This is a nanobody design run against a nucleoside phosphorylase domain-containing protein from an archaeon. The target's sequence is: MVMEDLIADGAETFLSIGLAGCLSESVAMGEFVVCEKAIRDEGTSHHYVESETYARPSDSVVTTIRETLREREEPFHVGPSWTTDAVYQETRAEVERYADQGVLTVEMEAATVFTVAAYRGVDAGAMFVVSDYLGPSEWEPNFHLAEEDLRQLGDTAKSVLVRIRGSTGTTA

The nanobody starts from this sequence: DVQLVESGGGLVQPGGSLRLSCAASESIFGVRYLAWYRQGPGEQRELVAVISSGDRTEYADSVKGRFTISRDNAKNMVYLLMSNLRPEDTAVYYCNRLRAGPWGQGTQVTVSS

Predicted structure:
């Protein structure tokens, strides 16, 4: 696992970023979502921890992400994600069930990253840009509209990591 | 939340023009995508036009070449200029962020001879 190799090399903070499907009408296309917690519907995290439904990011990383987005004046939401190995296999019933629980996004990575990070004692967070909507829509915009959003997400992620490295903490 | 209020609808003859307006309660400067939707009688709401924060636009095939979306960030306004209107353009038109709720009241456009 690439993450384990990086931890062995001394990496202390991990930030999962990418596109996510949207489960909520309150989150618009191209908007950013900061992952509050992730439903573990994938196989990898269960090799590390068996007993919990959710994997959780580091509070410090979530705080830094939110502060960075506010300073950049980028609108964002905070909420749960559904991490699944089978993104294209979602049923309407599953989507409705998770949406009713307040889950905002679906993607393939966050729960694994959070679980491994917690197990190995390193920090992790995740943020996404919504690229599609799983609700009742019959026409979808061209994917090229998301390219600028993904670029902006990457720039924000770089700023987050710089801020973590340069942080003086609250006790200075 | 940004609240969006549609206006400018009305009754118009085929071939006519209308300009719809959408007033935002707050700044739209950072809003990445703004869109117009419409819902005809007994139909699902459909996306008609979208405009990015960089003023790039896309349109449904049924309106391409006839409709023009624009945004004025300084006035917190989104517009839909509709030209060469047809009876099938009859619908309630809504403005919103792309693929988001909640929805406003909309503005009725009726194209009829």
């Amino acid at each position: 696992m690439v993450m384990e190799d990086l931890i062995a090399d001394g990496a202390e903070t991990f930030l999962s970023i990418g596109l996510a499907g949207c489960l909520s009408e309150s989150v618009a296309m191209g908007e950013f979502v900061v992952c509050e917690k992730a439903i573990r519907d994938e196989g990898t995290s269960h090799h590390y921890v068996e007993s919990e439904t959710y994997a959780r990011p580091s509070d410090s990383v979530v705080t830094t992400i939110r502060e960075t987005l506010r300073e950049r004046e980028e609108p964002f939401h905070v909420g749960p994600s559904w991490t699944t190995d089978a993104v294209y296999q979602e049923t309407r019933a599953e989507v409705e069930r998770y949406a009713d629980q307040g889950v905002l996004t679906v993607e393939m990575e966050a729960a694994t990253v959070f679980t491994v990070a917690a197990y190995r004692g390193v920090d992790a967070g995740a943020m996404f840009v919504v690229s599609d909507y799983l609700g009742p829509s019959e026409w979808e915009p061209n994917f090229h509209l998301a390219e600028e959003d993904l670029r902006q997400l990457g720039d924000t992620a770089k700023s987050v990591l710089v801020r973590i490295r340069g942080s003086t903490g609250t006790t200075a | 939340d940004v609240q969006l209020v549609e206006s400018g609808g009305g009754l118009v003859q085929p071939g006519g023009s209308l300009r719809l307006s959408c007033a935002a309660s707050e700044s739209i400067f950072g809003v990445r995508y703004l869109a117009w939707y419409r819902q005809g009688p007994g139909e699902q709401r459909e996306l008609v036009a979208v405009i990015s924060s960089g003023d790039r636009t896309e349109y449904a095939d049924s309106v391409k070449g006839r409709f023009t979306i624009s945004r004025d960030n300084a006035k917190n306004m989104v517009y839909l200029l509709m030209s060469n209107l047809r009876p099938e353009d009859t619908a309630v038109y809504y403005c919103n962020r792309l693929r988001a709720g909640p929805w406003g009241q909309g503005t009725q456009v009726t194209v009829s001879s």

Where on the target does the binder sit? The site combines a strand at Gly30 to Phe32, the helical stretch from His144 to Gln152, and loops around Ser26 to Met29, Glu73 to Pro75, Tyr133 and Trp139. It is rich in acidic side chains, with greasy patches at Met29, Trp139 and Leu145. Every change below is made in the nanobody, and both chains are numbered sequentially. The structures and binding outcomes are all computational estimates from predicted interfaces; none has been measured.

Does Arg97His + Leu98Thr, in CDR3, do anything to binding at all?
Result: Yes, it is predicted to weaken it, so the starting design stays the baseline. Neither the start nor this design has a reliably placed interface, so there are no contacts to explain the drop. What is known is the chemistry: a firmly charged side chain and a greasy one both give way to more weakly charged or polar ones.

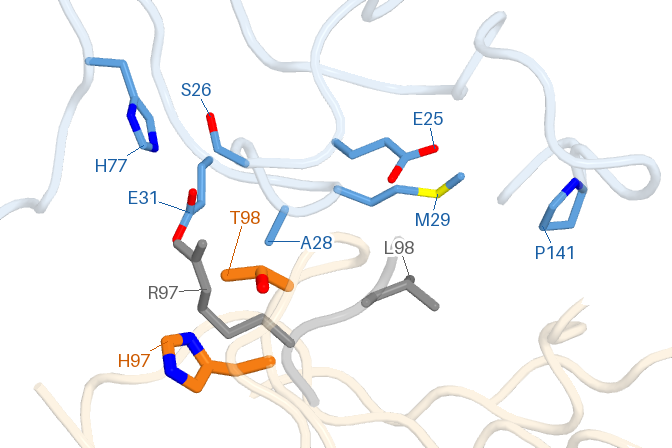
Arg97His + Leu98Thr, old side chains gray, new ones orange, and target residues including Met29, Glu31 and Pro141 blue. These views use one predicted model apiece and draw its polar contacts as dashes; some don't hold up in repeat predictions, and the text doesn't count them.

What's the binding outcome of Tyr33Leu + Leu98Val + Arg99Lys, one change in CDR1 and two in CDR3?
Result: A predicted reduction, and the baseline is unchanged. Again neither model places these residues reliably. Leu98Val and Arg99Lys are conservative, while Tyr33Leu removes an aromatic ring, but the three cannot be separated.

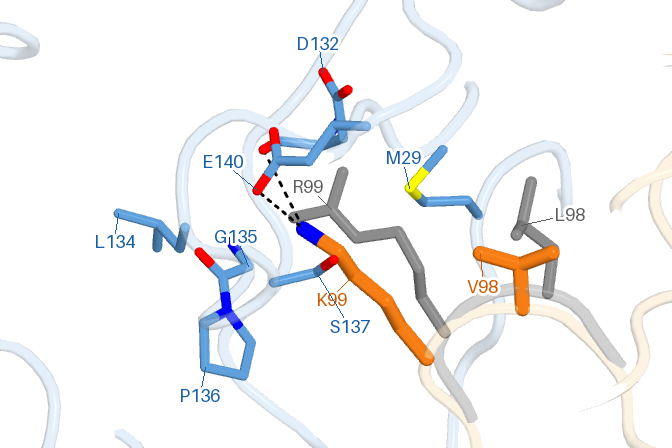
Leu98Val and Arg99Lys, with target residues including Met29, Asp132 and Ser137.

State whether Tyr33Gln + Leu98Phe, pairing CDR1 with CDR3, is favourable or unfavourable for binding.
Result: Favourable, by prediction, and this design becomes the baseline. Gln33 now rests against the target's Met29, Gly30 and Leu145 and hydrogen-bonds to Asp149. Phe98 lies against Met29 and Pro141, while its backbone pairs with that of Met29. A polar side chain facing an acid and an aromatic one facing greasy residues probably both suit the site, though the pair is tested only together.

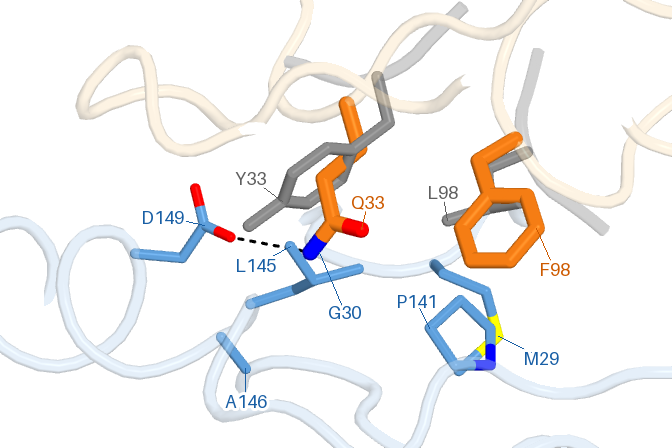
Tyr33Gln and Leu98Phe, with target residues including Met29, Pro141, Leu145 and Asp149.

Give me a call on Gln33Met + Val50Trp + Gly54Arg, spread over CDR1 and CDR2: keep, cut, or indifferent?
Result: Cut; predicted binding worsens, and the baseline stands. In the baseline, Gln33 bonds to the target's Asp149, Val50 sits against Leu145, and Gly54 only grazes Glu148. The new design has no dependable interface. Methionine cannot replace glutamine's hydrogen bond, which may be part of the loss, but the larger Trp50 and Arg54 arrive at the same time.

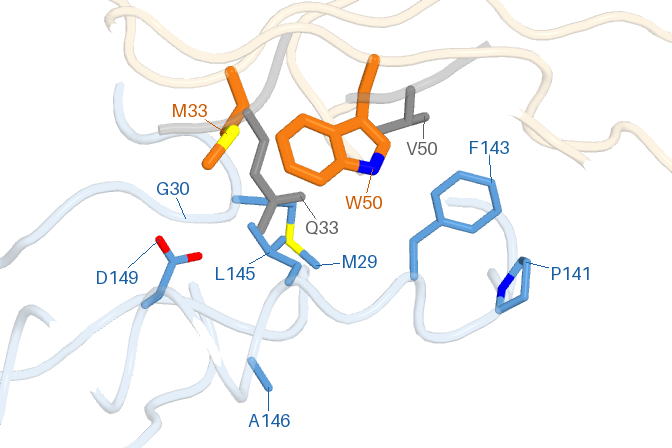
Gln33Met and Val50Trp, with target residues including Met29, Leu145 and Asp149.

If Arg56Gln were made in CDR2, would binding to the target suffer?
Result: No, binding is predicted to improve, and the change is carried forward. This is a single change, so the gain belongs to it. Arg56 forms a salt bridge with the target's Glu147; Gln56 gives that up and lies against His144. Elsewhere the binder's Arg32 gains a salt bridge with Asp149, and Ser53 comes up against Glu148. The likely reading is that this new arrangement is worth more than the lost charge pair.

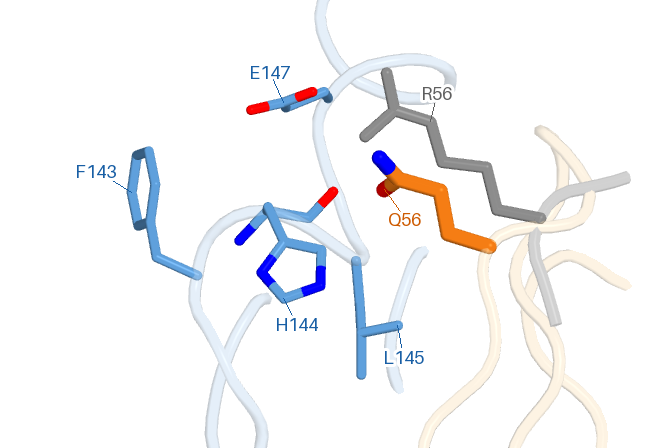
Arg56Gln, with the target's Phe143, His144, Leu145 and Glu147.

True or false: Gln33Asn + Arg97Ser, in CDR1 and CDR3, strengthens binding to the target.
Result: False; predicted binding gets much weaker, and the baseline stays. There, Gln33 hydrogen-bonds to both Asp149 and the backbone of Leu145, while Arg97 forms a salt bridge with the target's Glu31 and bonds to the backbone of Ser26. The new design has no trustworthy pose. Asparagine is shorter than glutamine and serine carries no charge, so both contacts are probably compromised.

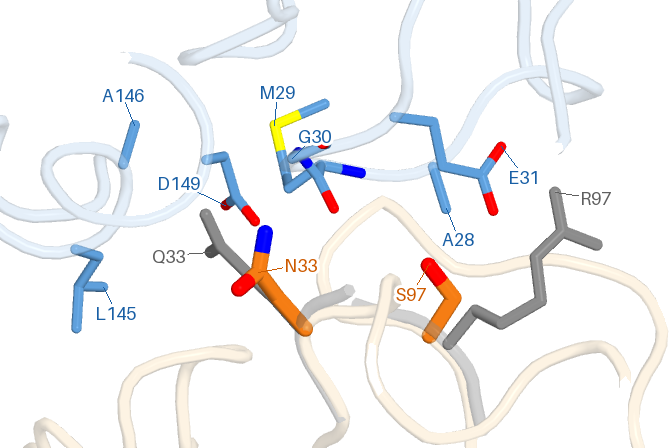
Gln33Asn and Arg97Ser laid onto the earlier design's pose, with target residues including Glu31, Leu145 and Asp149.

Does Gly54Ser + Arg97Leu, in CDR2 and CDR3, do anything to binding at all?
Result: Yes, it is predicted to weaken it badly, and the baseline holds. Gly54 has only a marginal contact with the target's Glu148, whereas Arg97 pairs with Glu31. Leucine is greasy and uncharged, so losing that pairing is the likelier cause, though Gly54Ser is not tested alone.

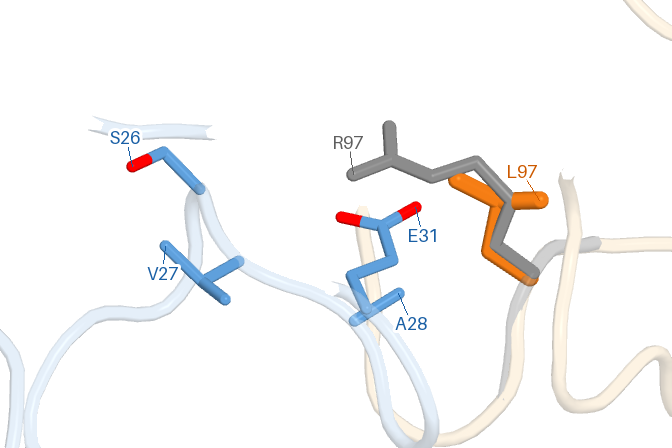
Arg97Leu laid onto the earlier design's pose, with the target's Ser26, Val27, Ala28 and Glu31.

What's the binding outcome of Glu58Gln + Arg99Gly + Ala100Phe, one change in CDR2 and two in CDR3?
Result: A predicted improvement, and all three changes join the baseline. Gln58 keeps the hydrogen bond to the target's Asn142 but loses Glu58's contacts with His144 and Leu145. Gly99 gives up Arg99's bond to Ser137, while Phe100 reaches Glu25 and Tyr133. The Arg32 salt bridge with Asp149 is also lost, so the contact changes are mixed. Removing a negative charge from an acidic site may help, but the credit cannot be divided.

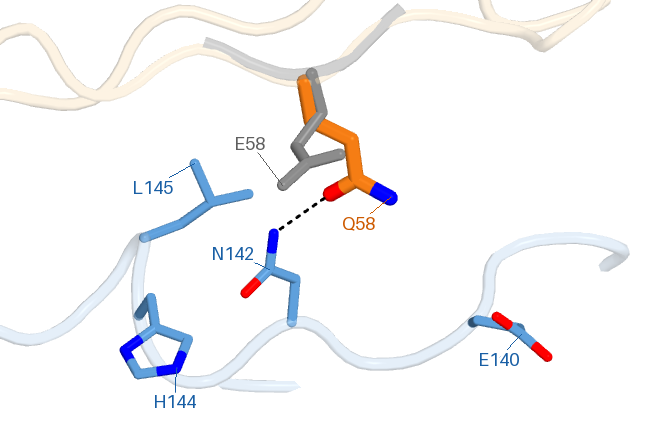
Glu58Gln, with the target's Glu140, Asn142, His144 and Leu145.

State whether Gly30Glu + Gln33Met + Arg97His, two changes in CDR1 and one in CDR3, is favourable or unfavourable for binding.
Result: Unfavourable, and by a large predicted margin; the baseline remains. The binder moves to a different pose. Glu30 contacts the target's Thr91 and Arg92, Met33 sits by Asp132, Tyr133 and Pro141, and His97 lies against Tyr88. Gone are Gln33's bonds to Leu145 and Asp149 and Arg97's salt bridge with Glu31, losses that plausibly loosen the original placement.

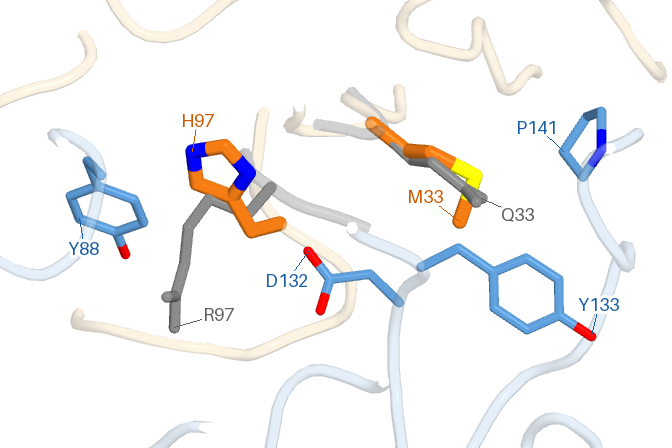
Gln33Met and Arg97His, the old binder laid onto the new pose, with the target's Tyr88, Asp132, Tyr133 and Pro141.

Give me a call on Phe29Leu + Ser53Asn + Phe100Met, one change in each CDR: keep, cut, or indifferent?
Result: Cut; predicted binding worsens, and the baseline is retained. Asn53 actually gains, touching the target's Glu148 and bonding to Gln152 as well as Asp149. Met100 keeps Glu25 but swaps Tyr133 for Ser26, and Leu29 loses Phe29's faint contact with Glu73. Losing the aromatic ring beside Tyr133 may matter more than Asn53's additions, but that remains a guess.

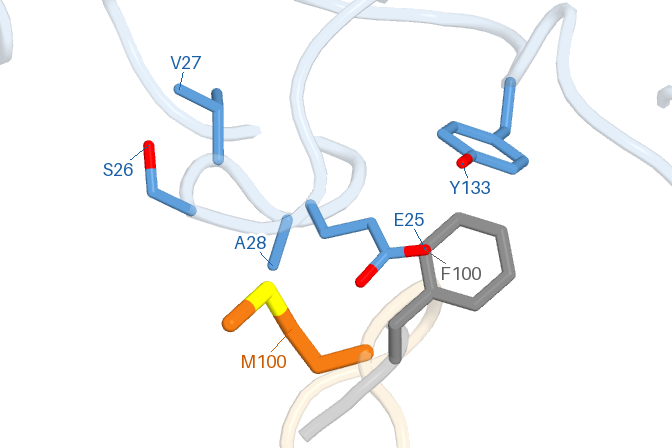
Phe100Met, with target residues including Glu25, Ser26 and Tyr133.

If Phe29Met + Gln33His + Phe100Leu were made, two changes in CDR1 and one in CDR3, would binding to the target suffer?
Result: Yes, predicted binding would suffer heavily, so the baseline is kept. The pose shifts. His33 still bonds to the target's Asp149 but loses Met29 and Leu145, while Leu100 touches Tyr133 and Trp139 and leaves Glu25. Arg32 even gains a salt bridge with Asp149. Histidine's different shape may explain the thinner contact at position 33, though not the whole drop.

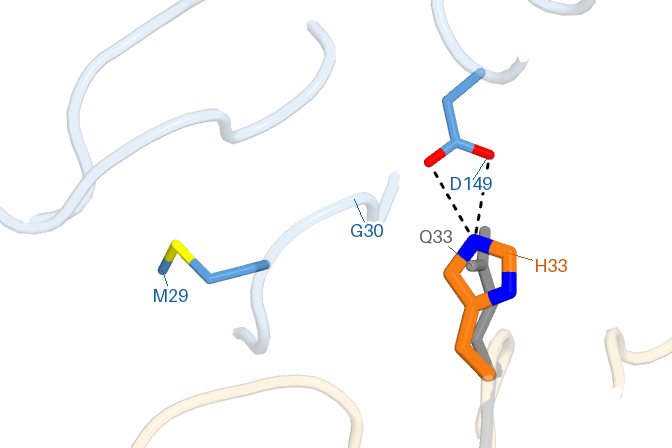
Gln33His, the old binder laid onto the new pose, with the target's Met29, Gly30 and Asp149.

True or false: Arg32Tyr + Gln58Asp + Gly99Phe, one change in each CDR, strengthens binding to the target.
Result: False; predicted binding gets far weaker, and the baseline stays. In it, Arg32 lies among the target's Gly30, Glu31, Phe32 and Asp149 and bonds to Gln152, and Gln58 bonds to Asn142. No reliable interface survives. Replacing a positive charge with a neutral ring, and adding a negative charge, both look ill suited to acidic surroundings.

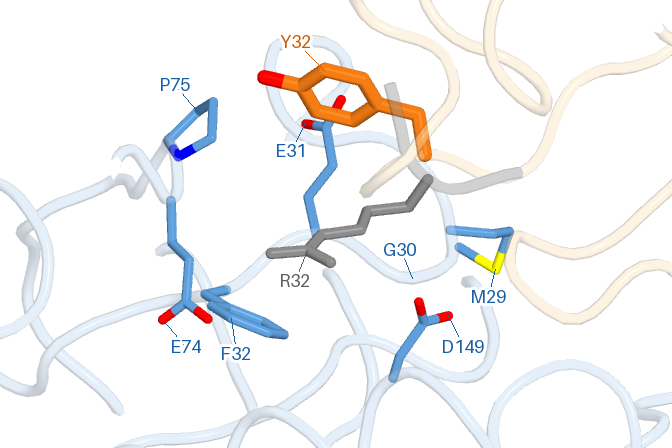
Arg32Tyr laid onto the earlier design's pose, with target residues including Glu31, Phe32 and Asp149.

Does Phe98Tyr, alone in CDR3, do anything to binding at all?
Result: Yes, it is predicted to weaken it, and Phe98 stays in the baseline. Tyr98 keeps its backbone pairing and its contact with the target's Met29 but loses Trp139. Phe100 also leaves Glu25 and Tyr133 for Ser26, while Val50 picks up Trp139. Tyrosine's added polar group may sit less comfortably in this greasy spot.

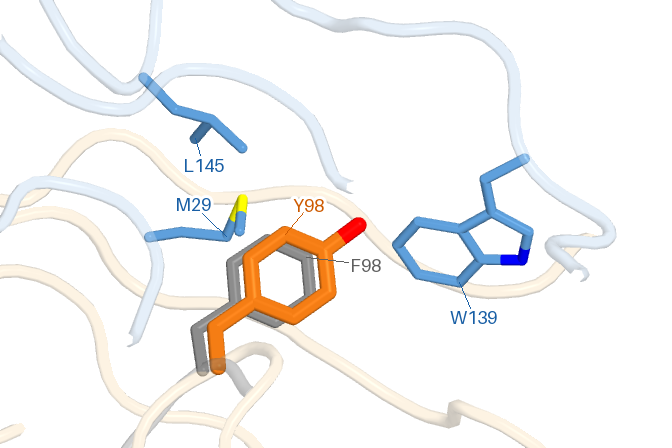
Phe98Tyr, with the target's Met29, Trp139 and Leu145.

What's the binding outcome of Gln33Leu + Ser53Gln, in CDR1 and CDR2?
Result: A large predicted reduction, and the baseline is unchanged. Both original residues hydrogen-bond to the target's Asp149, and no dependable pose remains. Leucine cannot make that bond, a likely contributor; the longer Gln53 may add to the trouble.

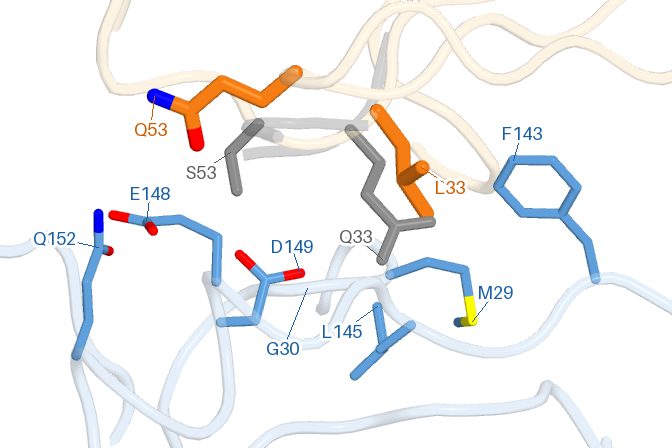
Gln33Leu and Ser53Gln, with target residues including Leu145, Glu148 and Asp149.

State whether Phe29Tyr + Arg32Tyr + Gly99Pro, two changes in CDR1 and one in CDR3, is favourable or unfavourable for binding.
Result: Unfavourable, strongly so by prediction, and the baseline holds. Phe29 and Gly99 have only light contacts, whereas Arg32 is well buried among target residues, including the acids Glu31 and Asp149. Losing its positive charge is the plainest suspect, although proline could also disturb the loop.

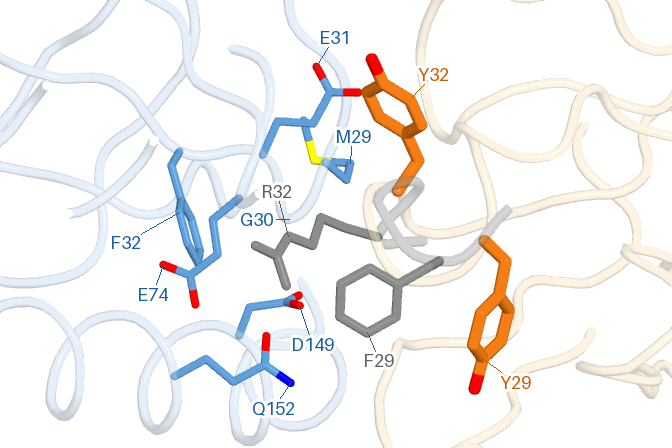
Phe29Tyr and Arg32Tyr laid onto the earlier design's pose, with target residues including Glu31, Glu74 and Asp149.

Give me a call on Arg32Tyr + Gln58Asp + Phe98Leu, one change in each CDR: keep, cut, or indifferent?
Result: Cut; predicted binding worsens severely, and the baseline stands. The design loses Arg32's charge near the target's Asp149, Gln58's neutral side chain by Asn142, and Phe98's ring against Met29 and Trp139. No convincing pose is left, and the three losses cannot be weighed separately here.

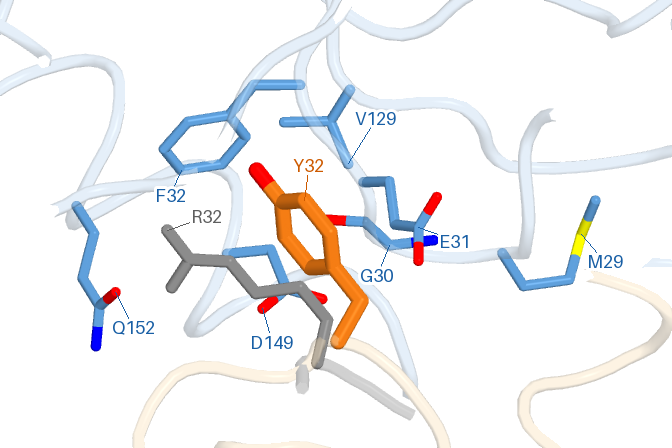
Arg32Tyr laid onto the earlier design's pose, with target residues including Glu31, Phe32 and Asp149.

If Phe98Leu were made in CDR3 with nothing else, would binding to the target suffer?
Result: Yes, predicted binding would suffer greatly, and Phe98 is kept. This time the loss belongs to one change. Leucine is greasy too, so greasiness alone does not seem enough; the flat aromatic ring against the target's Met29 and Trp139 appears to matter.

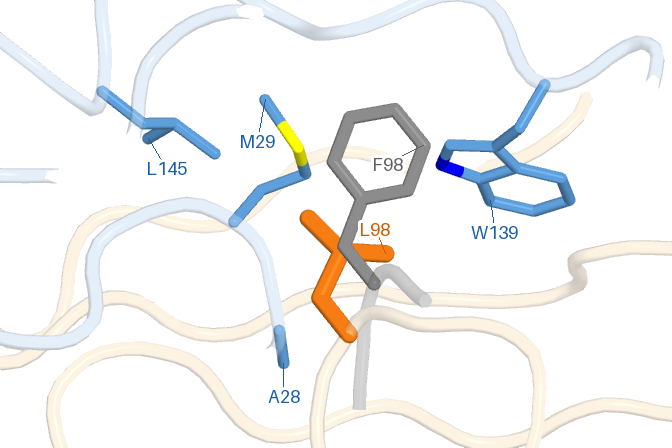
Phe98Leu, with the target's Ala28, Met29, Trp139 and Leu145.

True or false: Gly30Arg + Tyr59Arg + Phe98Tyr, one change in each CDR, strengthens binding to the target.
Result: True, binding is predicted to improve, and this design becomes the baseline. Arg30 forms a salt bridge with the target's Glu73, bonds to its backbone and lies against Pro75. Arg59 merely brushes Trp139. Tyr98 keeps Met29 but not Trp139, while Arg32 regains its salt bridge with Asp149. Since Phe98Tyr alone is unfavourable, the gain probably comes from the arginines, with Arg30 showing much the stronger contacts.

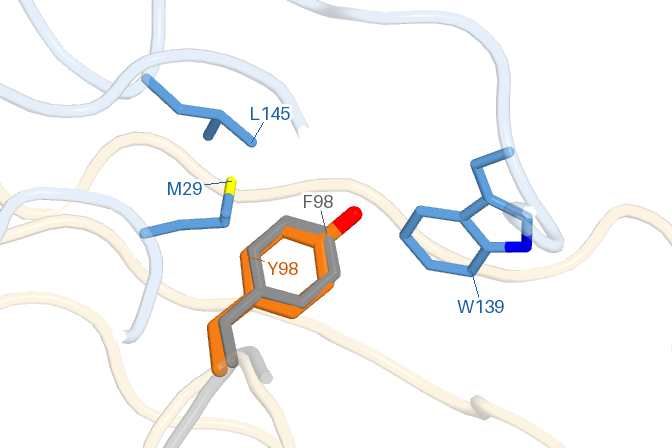
Phe98Tyr, with the target's Met29, Trp139 and Leu145.

Which design is best overall? It is this last one, predicted to bind far better than the start: DVQLVESGGGLVQPGGSLRLSCAASESIFRVRQLAWYRQGPGEQRELVAVISSGDQTQRADSVKGRFTISRDNAKNMVYLLMSNLRPEDTAVYYCNRYGFGPWGQGTQVTVSS

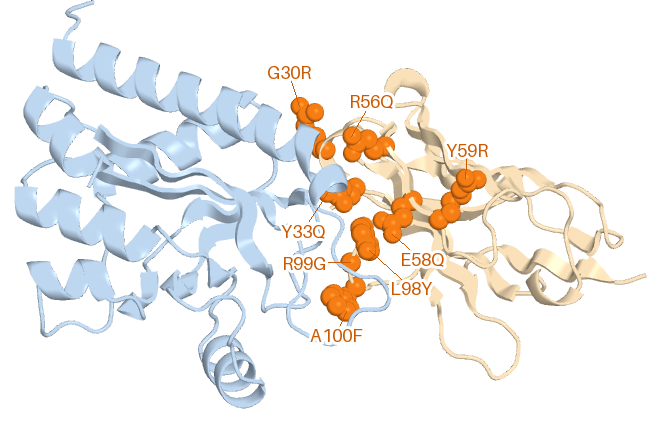
The whole final complex, target pale blue and binder pale orange, with side chains that differ from the start as orange spheres.

What does this target want from a binder? The predictions favor positive charge where the binder meets acids: Arg97 by Glu31, Arg32 by Asp149, and probably Arg30 by Glu73. More charge is not always better, since Arg56Gln helps on its own. Position 33 favors glutamine, which reaches both Leu145 and Asp149; Met, Asn, His and Leu all lose there, though always alongside other changes.

Position 98 wants an aromatic ring against Met29. Leucine is clearly poor, and tyrosine costs something alone yet is tolerated in the final design. Phe100 looks useful near Glu25 and Tyr133, with Met and Leu faring worse in combinations. At position 58, neutral glutamine beside Asn142 seems preferable to an acid. Small residues, Val50 and Ser53, are the safer choices in CDR2, although their replacements are never tested alone. Above all, avoid stripping the arginines at 32 and 97, adding negative charge near the acidic surface, or trading the ring at 98 for a merely greasy side chain.